The nanobody in this design series covers a patch at the C-terminal end of UDP-4-amino-4,6-dideoxy-N-acetyl-beta-L-altrosamine N-acetyltransferase. The patch takes in parts of two helices, a neighbouring strand and the tail of the chain. Nothing here is measured in a lab: both the structures and the effect of each change come from computer prediction.

Target sequence: MSTHLCDFTTLNESQKEMILTWRNHENVKTFMYNAQIISQEEHLRFIESLKTSHDKRYFLVYHEEEAIGVIDFTHITPQRATIGLYANPTLSRKGLGKELMCAIISYGFETLHVKKLRAELFAFNTKAKALYEAFGFYETIRKTLNKHEIICMELAYENRPL

Starting nanobody: QVQLQESGGGLVQAGGSLRLSCAASGRTGDILNMGWFRQAPGTEREFVAAILVSIGSTYYADSVKGRFTISIDKAKNTVYLQMNSLKPEDTAVYYCAALVRLSRRGVKRYWGQGTQVTVSS

Co-folded model of the target and the binder:
């Protein structure tokens, strides 16, 4: 695989600024639980907090030296982790979601050694739902957050893609 | 209840090309992804390429990137492996595989019987 993961705790200042720009982009933030603009101070404080975190890992993803997006793992236990991802919104080519999902599945099952990956997404995010389903995630439960319906999905290790 | 039938294997000179086909039949509406694995004598079966059926995305083992192309004809439920610039080390039995959703939580892997590819130097 021509991808590599750059841990948020090792980012330089240019990378931190780039990620903040992506996170605040309309095509990214509207799919986040917190859809508000994130300040530089909030962003840097969050990144600093990751240095002492036991249950969160965030990565800037490169594919053939191009920064293509962010993946993350939260609520990490020996058995499971909750995933998140967003693509670099300035890139228009297809396949970014697939590359990010491949990185998630590889890291989660091969490095974290969890038995289950879990995802949450707004019900209106039909593209992300289709992407997760293509990789074998299945819907477990729906819940409501701030008047939005949230779909919870899971992928067990034994059901991982080819 | 998915059956996979491979075809297209054979003998070819190094530098040549072959195209493998794998037709899926049975309960094909629940196929999540299809792909190819290969096994040479004295080795373990290794991944070659796969395609995610619903979204058309493809991925490849590093050893075949740029030389092999996987594609699908959804109307025929048939996946193809175009193998170009073949090398003697590509000699193996090639197996079609499908990952099929059987239930909300359950997924099963199906395998074809294999087709021999031999690349002479």
């Amino acid at each position: 695989m021509s991808t590599h993961l750059c841990d948020f705790t090792t980012l330089n200042e240019s990378q931190k600024e780039m990620i903040l720009t992506w996170r605040n982009h309309e095509n990214v933030k509207t799919f986040m639980y917190n859809a508000q603009i994130i300040s530089q101070e909030e962003h840097l404080r969050f990144i600093e907090s990751l240095k002492t975190s036991h249950d969160k890992r965030y990565f800037l993803v490169y594919h053939e030296e191009e920064a293509i997006g962010v993946i993350d793992f939260t609520h990490i236990t020996p058995q499971r982790a909750t995933i998140g991802l967003y693509a670099n919104p300035t890139l228009s080519r297809k396949g970014l979601g697939k590359e990010l999902m491949c990185a998630i599945i590889s890291y989660g099952f091969e490095t974290l050694h969890v038995k289950k990956l879990r995802a949450e997404l707004f019900a209106f995010n039909t593209k992300a739902k289709a992407l997760y389903e293509a990789f074998g995630f299945y819907e477990t439960i729906r819940k409501t957050l701030n008047k939005h319906e949230i779909i919870c999905m899971e992928l067990a290790y034994e059901n991982r893609p080819l | 209840q998915v059956q996979l039938q491979e075809s297209g294997g054979g003998l070819v000179q190094a530098g040549g090309s072959l195209r493998l086909s794998c037709a899926a039949s049975g309960r094909t509406g629940d196929i999540l992804n299809m792909g190819w694995f290969r096994q040479a004598p004295g080795t373990e079966r290794e991944f070659v390429a796969a395609i995610l059926v619903s979204i058309g995305s493809t991925y490849y083992a590093d050893s075949v990137k740029g030389r092999f192309t996987i594609s699908i004809d959804k109307a025929k439920n048939t996946v193809y492996l175009q193998m170009n610039s073949l090398k003697p080390e590509d000699t193996a039995v090639y197996y079609c595989a499908a990952l099929v959703r059987l239930s909300r939580r359950g997924v099963k892997r199906y395998w074809g019987q294999g087709t021999q590819v031999t690349v002479s130097s």

Residues are numbered sequentially along each chain, without an antibody numbering scheme. Each mutant is built on and compared with the template, meaning the best design so far. All changes are in the nanobody.

At the start, the nanobody's CDR2 lies against the target's helical residues K98, A134 and F135. CDR3 reaches target residues G136 to E139 and the tail, while framework residues F37 and F47 meet the target's last residue, L162.

## Mutant 1

The L52I+S57D+Y59D+R101M mutant's predicted affinity for the target drops sharply. No reliable binding mode emerges, so only the old contacts are known. In CDR2, L52 touches target F135, S57 touches target K98, and Y59 grazes target K98, P161 and L162. In CDR3, R101 hydrogen-bonds to the backbone of target G136. Methionine cannot make that bond, and the aspartates bring charge to a partly nonpolar surface, but no single change can be blamed.

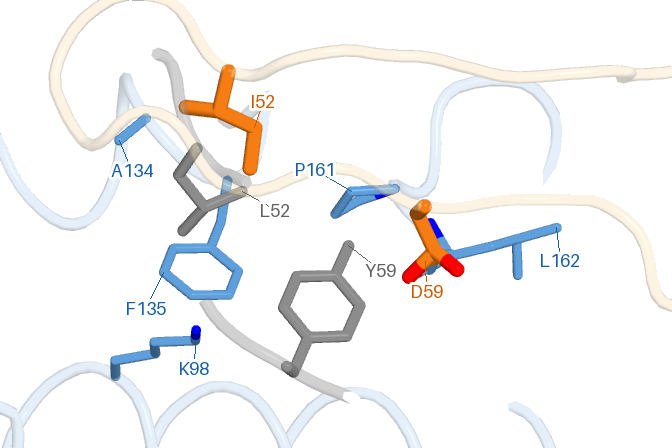
Close-up of L52I and Y59D near target K98, A134, F135, P161 and L162, with old side chains gray, new ones orange and target residues blue. These views use one predicted model apiece and draw its polar contacts as dashes; the discussion ignores those that don't recur across predictions.

## Mutant 2

L52I+R105T is expected to lower affinity greatly. I52 keeps the contact with target F135 and adds A134. In CDR3, T105 still rests against target Y138 and escapes the arginine's closeness to the like-charged target K116, but it loses the hydrogen bond to Y138. Elsewhere, the nanobody's I55 leaves target A134, and its R109 gains a contact with target L162 while losing a hydrogen bond to the E158 backbone. The lost bonds may outweigh the gains in this pose.

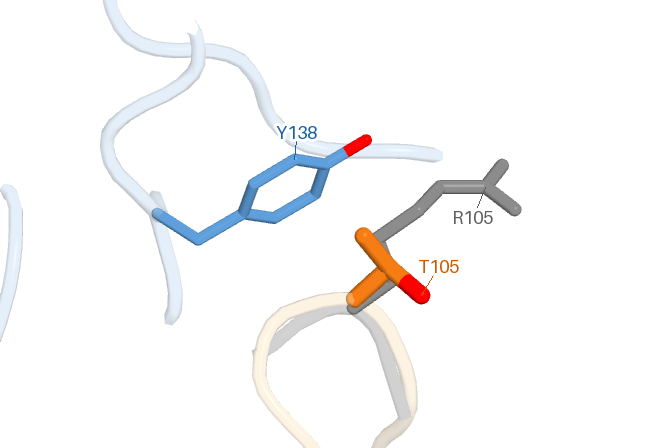
Close-up of R105T with target Y138.

## Mutant 3

Relative to the template, I55F+G106A strengthens the predicted association, and this mutant becomes the template. In CDR2, I55 touches only target A134, whereas F55 spreads across K98, A130, L131 and A134. A broad ring plausibly suits these nonpolar side chains and the hydrocarbon stem of the lysine. A106 in CDR3 adds only a glancing contact with target Y138.

The pose also shifts. The nanobody's L99 gains target G136 and N159, and its N33 bonds to the backbone of target A134. N33 and F37 no longer rest on target L162, and T58 loses its bond to target K98. F55 is the likelier contributor, though the two changes are not tested apart.

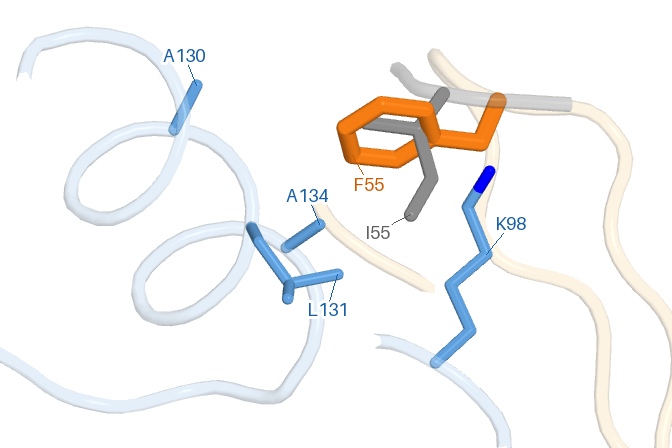
Close-up of I55F with target K98, A130, L131 and A134.

## Mutant 4

Basically, L99N+R101F pushes predicted binding far downward, leaving no dependable pose. In the template's CDR3, L99 lies against target G136 and N159, and R101 now forms a salt bridge with target E133. Asparagine makes the first position polar and phenylalanine removes the charge from the second. Either could account for the loss.

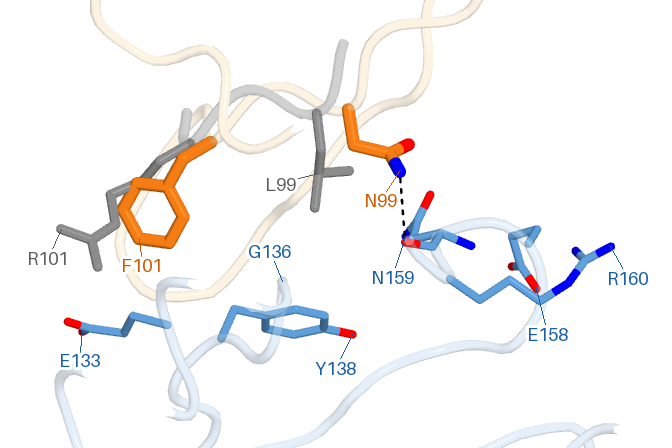
Close-up of L99N and R101F with target E133, G136, Y138, E158, N159 and R160.

## Mutant 5

The S57G+L99R mutant is predicted to bind much more weakly than the template. Its position on the target is uncertain. Glycine removes the CDR2 side chain that touches target K98 and may loosen the loop. Arginine puts a long, charged side chain where leucine sits against target G136 and N159, and it may simply not fit.

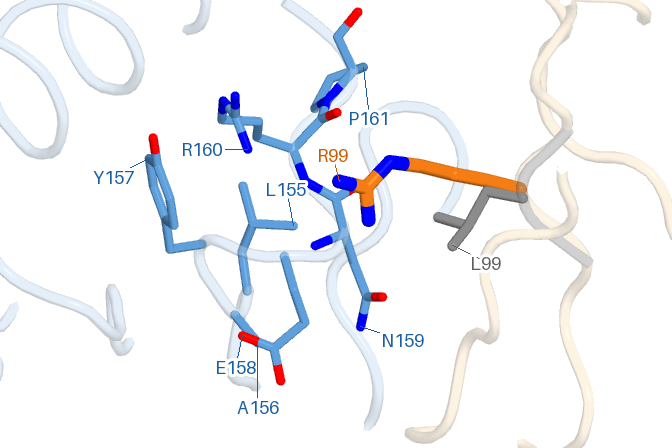
Close-up of L99R, laid onto the template's pose, with target L155 through P161.

## Mutant 6

The L52I+R105T mutant's predicted affinity increases this time, and it becomes the template. Position 52 touches target A134 and F135 before and after, and position 105 stays against target E139, so the contacts do not explain the gain.

They do suggest why the same pair fares so differently in mutant 2. There, R105 has a hydrogen bond to target Y138 to lose. In the shifted pose that bond is already gone, so replacing the arginine probably costs less.

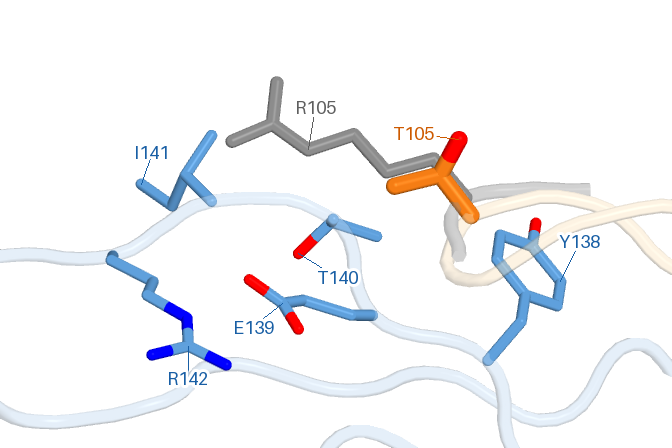
Close-up of R105T with target Y138, E139, T140, I141 and R142.

## Mutant 7

G29S+N33A+V53L+S54A is expected to raise affinity, and all four changes carry forward in the new template. Position 29 in CDR1 and position 53 in CDR2 make no lasting contact, and position 54 only brushes target A134 as either residue. In CDR1, A33 touches target P161 more lightly than N33 does.

The gains appear elsewhere in the nanobody: I52 reaches target P161, R101 bonds to the backbone of target E133, and V107 meets target N159, although L99 leaves target G136. The changes may help indirectly by letting the loops settle, but none is isolated.

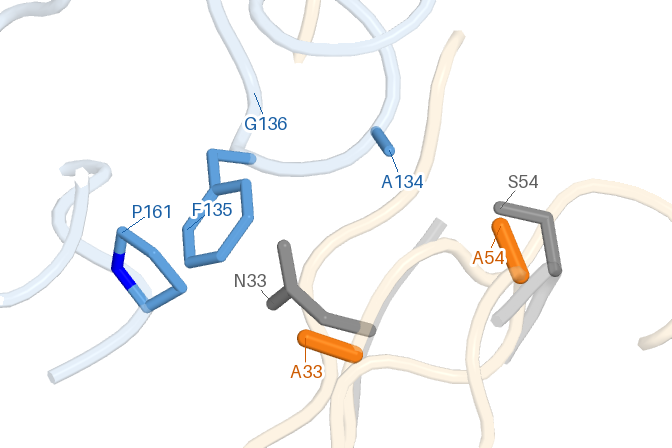
Close-up of N33A and S54A with target A134, F135, G136 and P161.

## Mutant 8

Relative to the template, F55W+L99V leaves the predicted association about the same, and the template stays. W55 covers the same target residues as F55: K98, L131, A134 and F135. The site seems to have room for a larger ring without rewarding it. The shorter V99 keeps target P161 but loses N159, while the nanobody's V107 trades its nonpolar contact with N159 for a backbone hydrogen bond.

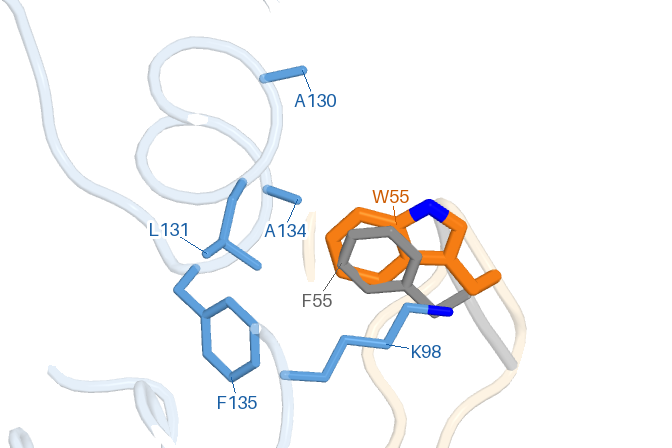
Close-up of F55W with target K98, A130, L131, A134 and F135.

## Mutant 9

Basically, L99Y+R101S sends predicted binding steeply downward, and the nanobody cannot be placed with any confidence. The template's L99 fits against target N159 and P161, where tyrosine may be too bulky. Its R101 lies along target E133 and hydrogen-bonds to the backbone of E133 and F137, a reach that serine is unlikely to match.

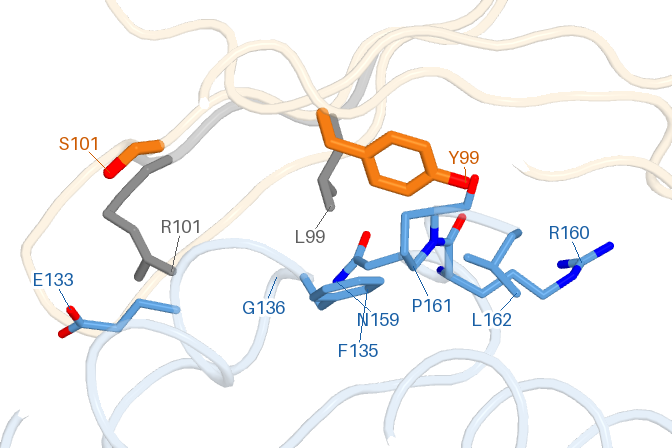
Close-up of L99Y and R101S, laid onto the template's pose, with target E133, F135, G136 and N159 through L162.

## Mutant 10

The A50F+I52M+A54I+R101K mutant is predicted to show far weaker binding than the template. In CDR2, F50 turns a faint contact with target P161 into fuller ones with F135, P161 and L162. However, M52 loses P161, and I54 loses the light touch on target A134. K101 forms a salt bridge with target E133 but lacks arginine's backbone hydrogen bonds.

The nanobody's F55 also loses target L131 and F135, and F37 loses target R160, despite some new CDR3 contacts around target G136 and N159. The added bulk may pry CDR2 off the helices, and the lysine may add to the cost.

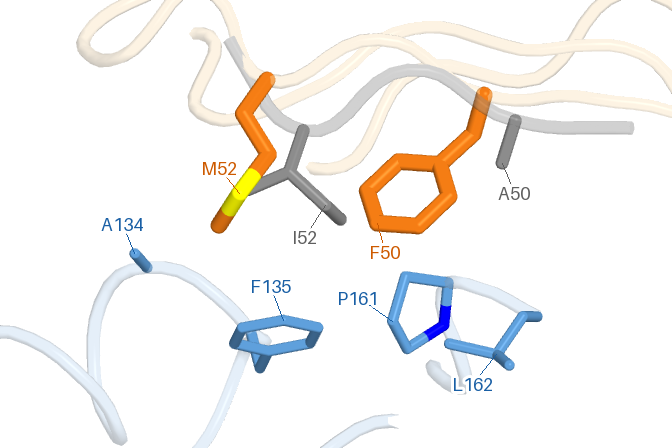
Close-up of I52M and A50F with target A134, F135, P161 and L162.

## Mutant 11

The A33M+F55A mutant's predicted affinity falls heavily. M33 makes firmer contact with target P161, but the nanobody's I52 loses that residue. A55 gives up target L131, A134 and F135 and only skims K98. A new hydrogen bond from the nanobody's S57 to K98 does not compensate. Uncovering the helical patch is the most plausible cause.

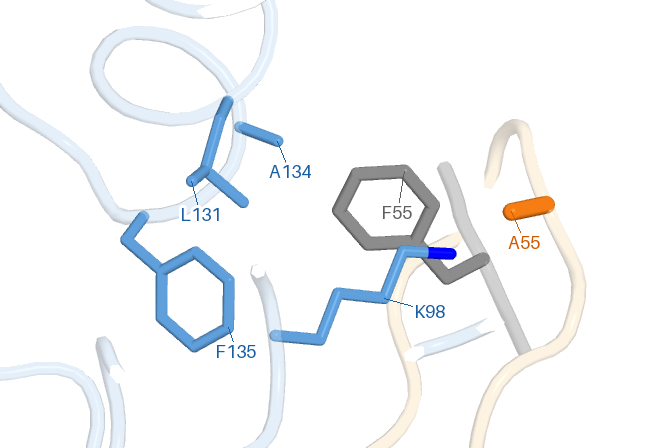
Close-up of F55A with target K98, L131, A134 and F135.

## Mutant 12

I52L+F55I+R101H+R109E is expected to cut affinity severely, and it yields no trustworthy pose. The two CDR2 changes restore the starting residues, removing the ring from the helical patch. Histidine is probably too short to keep R101's bonds to the target's E133 and F137 backbone.

In CDR3, R109 bonds to the backbone of target E158 and R160 and lies against N159 and R160. Glutamate might look like a better partner for the positive R160, but it cannot donate those hydrogen bonds. With four changes at once, the share of each is unknown.

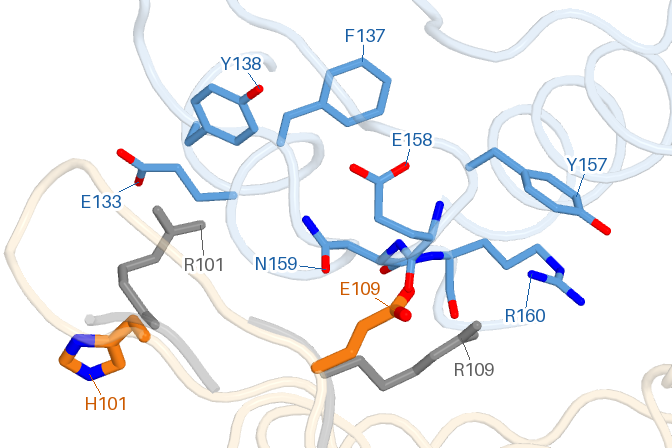
Close-up of R109E and R101H, laid onto the template's pose, with target E133, F137, Y138 and Y157 through R160.

## Mutant 13

Relative to the template, T105N+V107T makes no real difference to the predicted association, so it is not kept. N105 replaces a nonpolar contact with target E139 by a hydrogen bond to its backbone. T107 gives up resting on target Y138 and N159 and bonds to N159 through its own backbone. The nanobody's R101 also loses some contact with target E133. The polar gains seem to balance the losses.

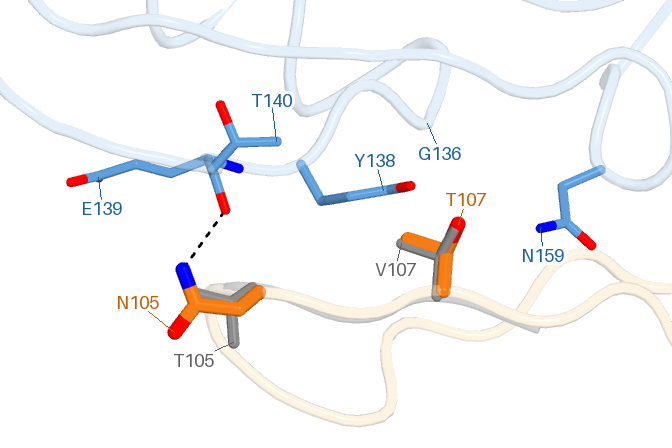
Close-up of V107T and T105N with target G136, Y138, E139, T140 and N159.

## Mutant 14

Basically, R104I+R109K moves predicted binding neither way, and the template stays. In CDR3, I104 loses the salt bridge with target E139 but also the nearby like charge of target R142. It still lies against E139 and keeps the backbone-to-backbone hydrogen bond, which may matter more than the charge. K109 keeps the contact with target N159 and the bond to the R160 backbone, while dropping the bonds to E158 and N159 at little apparent cost.

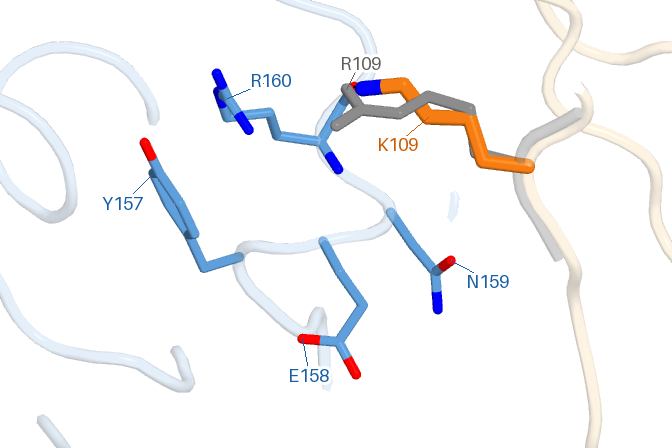
Close-up of R109K with target Y157, E158, N159 and R160.

## Mutant 15

The D30S+A33F+F55L+A106S mutant is expected to bind on par with the template, which is retained. Position 30 in CDR1 stays clear of the target, and position 106 still just grazes target Y138. L55 keeps target K98, A134 and F135 but loses L131, while F33 gains firm contact with target F135, R160 and P161. Smaller gains and losses occur across CDR2 and CDR3. The new ring at 33 may offset the smaller residue at 55, or leucine may be adequate by itself.

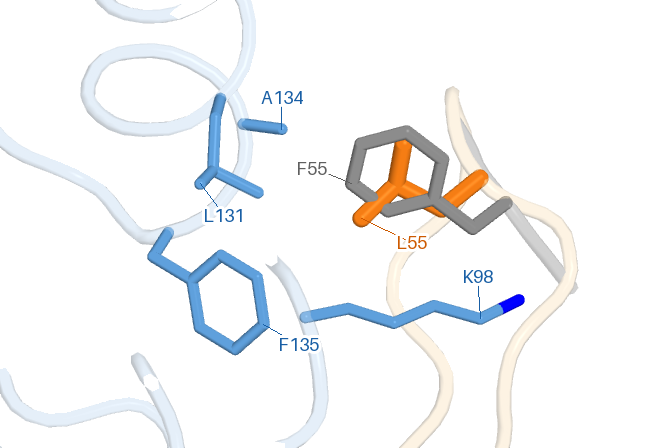
Close-up of F55L with target K98, L131, A134 and F135.

## Mutant 16

The F55V+K108T mutant's predicted affinity decreases, and the template stays. V55 holds target K98 and F135 but loses L131 and A134, even as the nanobody's S57 gains contact and a hydrogen bond with K98. Position 108 in CDR3 hardly touches target N159 as either residue, so poorer coverage by valine is the likelier explanation.

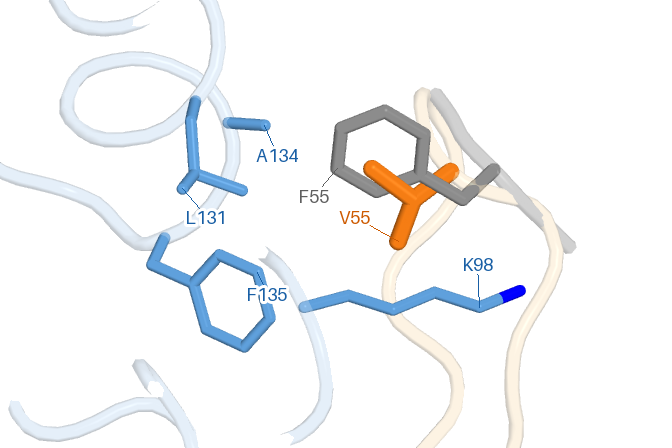
Close-up of F55V with target K98, L131, A134 and F135.

## What the target wants

The best design is mutant 7, which carries G29S+N33A+L52I+V53L+S54A+I55F+R105T+G106A and is predicted to bind far better than the starting nanobody, with a confidently modelled interface.

Final nanobody: QVQLQESGGGLVQAGGSLRLSCAASGRTSDILAMGWFRQAPGTEREFVAAIILAFGSTYYADSVKGRFTISIDKAKNTVYLQMNSLKPEDTAVYYCAALVRLSRTAVKRYWGQGTQVTVSS

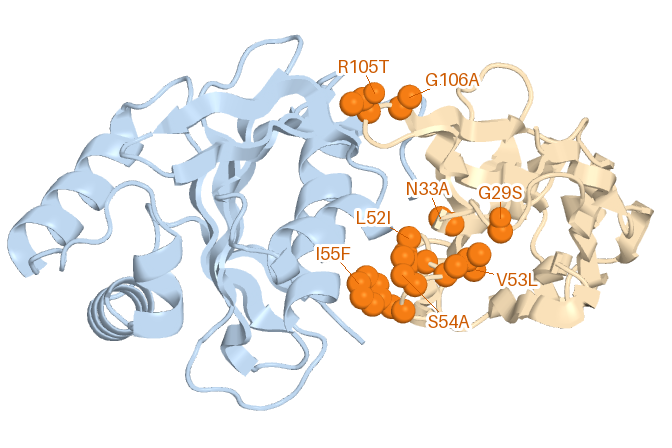
The whole final complex, with the target pale blue, the nanobody pale orange and side chains that differ from the start as orange spheres.

The predictions favor a large nonpolar side chain at nanobody position 55, covering target K98, L131, A134 and F135. Mutants with phenylalanine, tryptophan or leucine there hold up, while those with valine or alanine fall behind. Nearby, the nanobody's I52 and Y59 share target F135, and its F37, F47 and Y59 cradle the target's tail.

In CDR3, they favor a modest aliphatic residue at 99, leucine or valine, against target P161, and arginine at 101 to bond with the target's E133 and F137 backbone. Every mutant replacing R101 fares badly, though always alongside other changes. Position 109 appears to suit a long hydrogen-bond donor, arginine or lysine, directed at the backbone of the target's tail. Positions 104, 105 and 107 accept varied side chains along target Y138, E139 and N159.

The predictions argue against small residues at 55, polar or bulky ones at 99, and probably against crowding CDR2 or reversing the charge at 109. These preferences belong to the final pose, since the same changes can have opposite predicted effects once the nanobody shifts.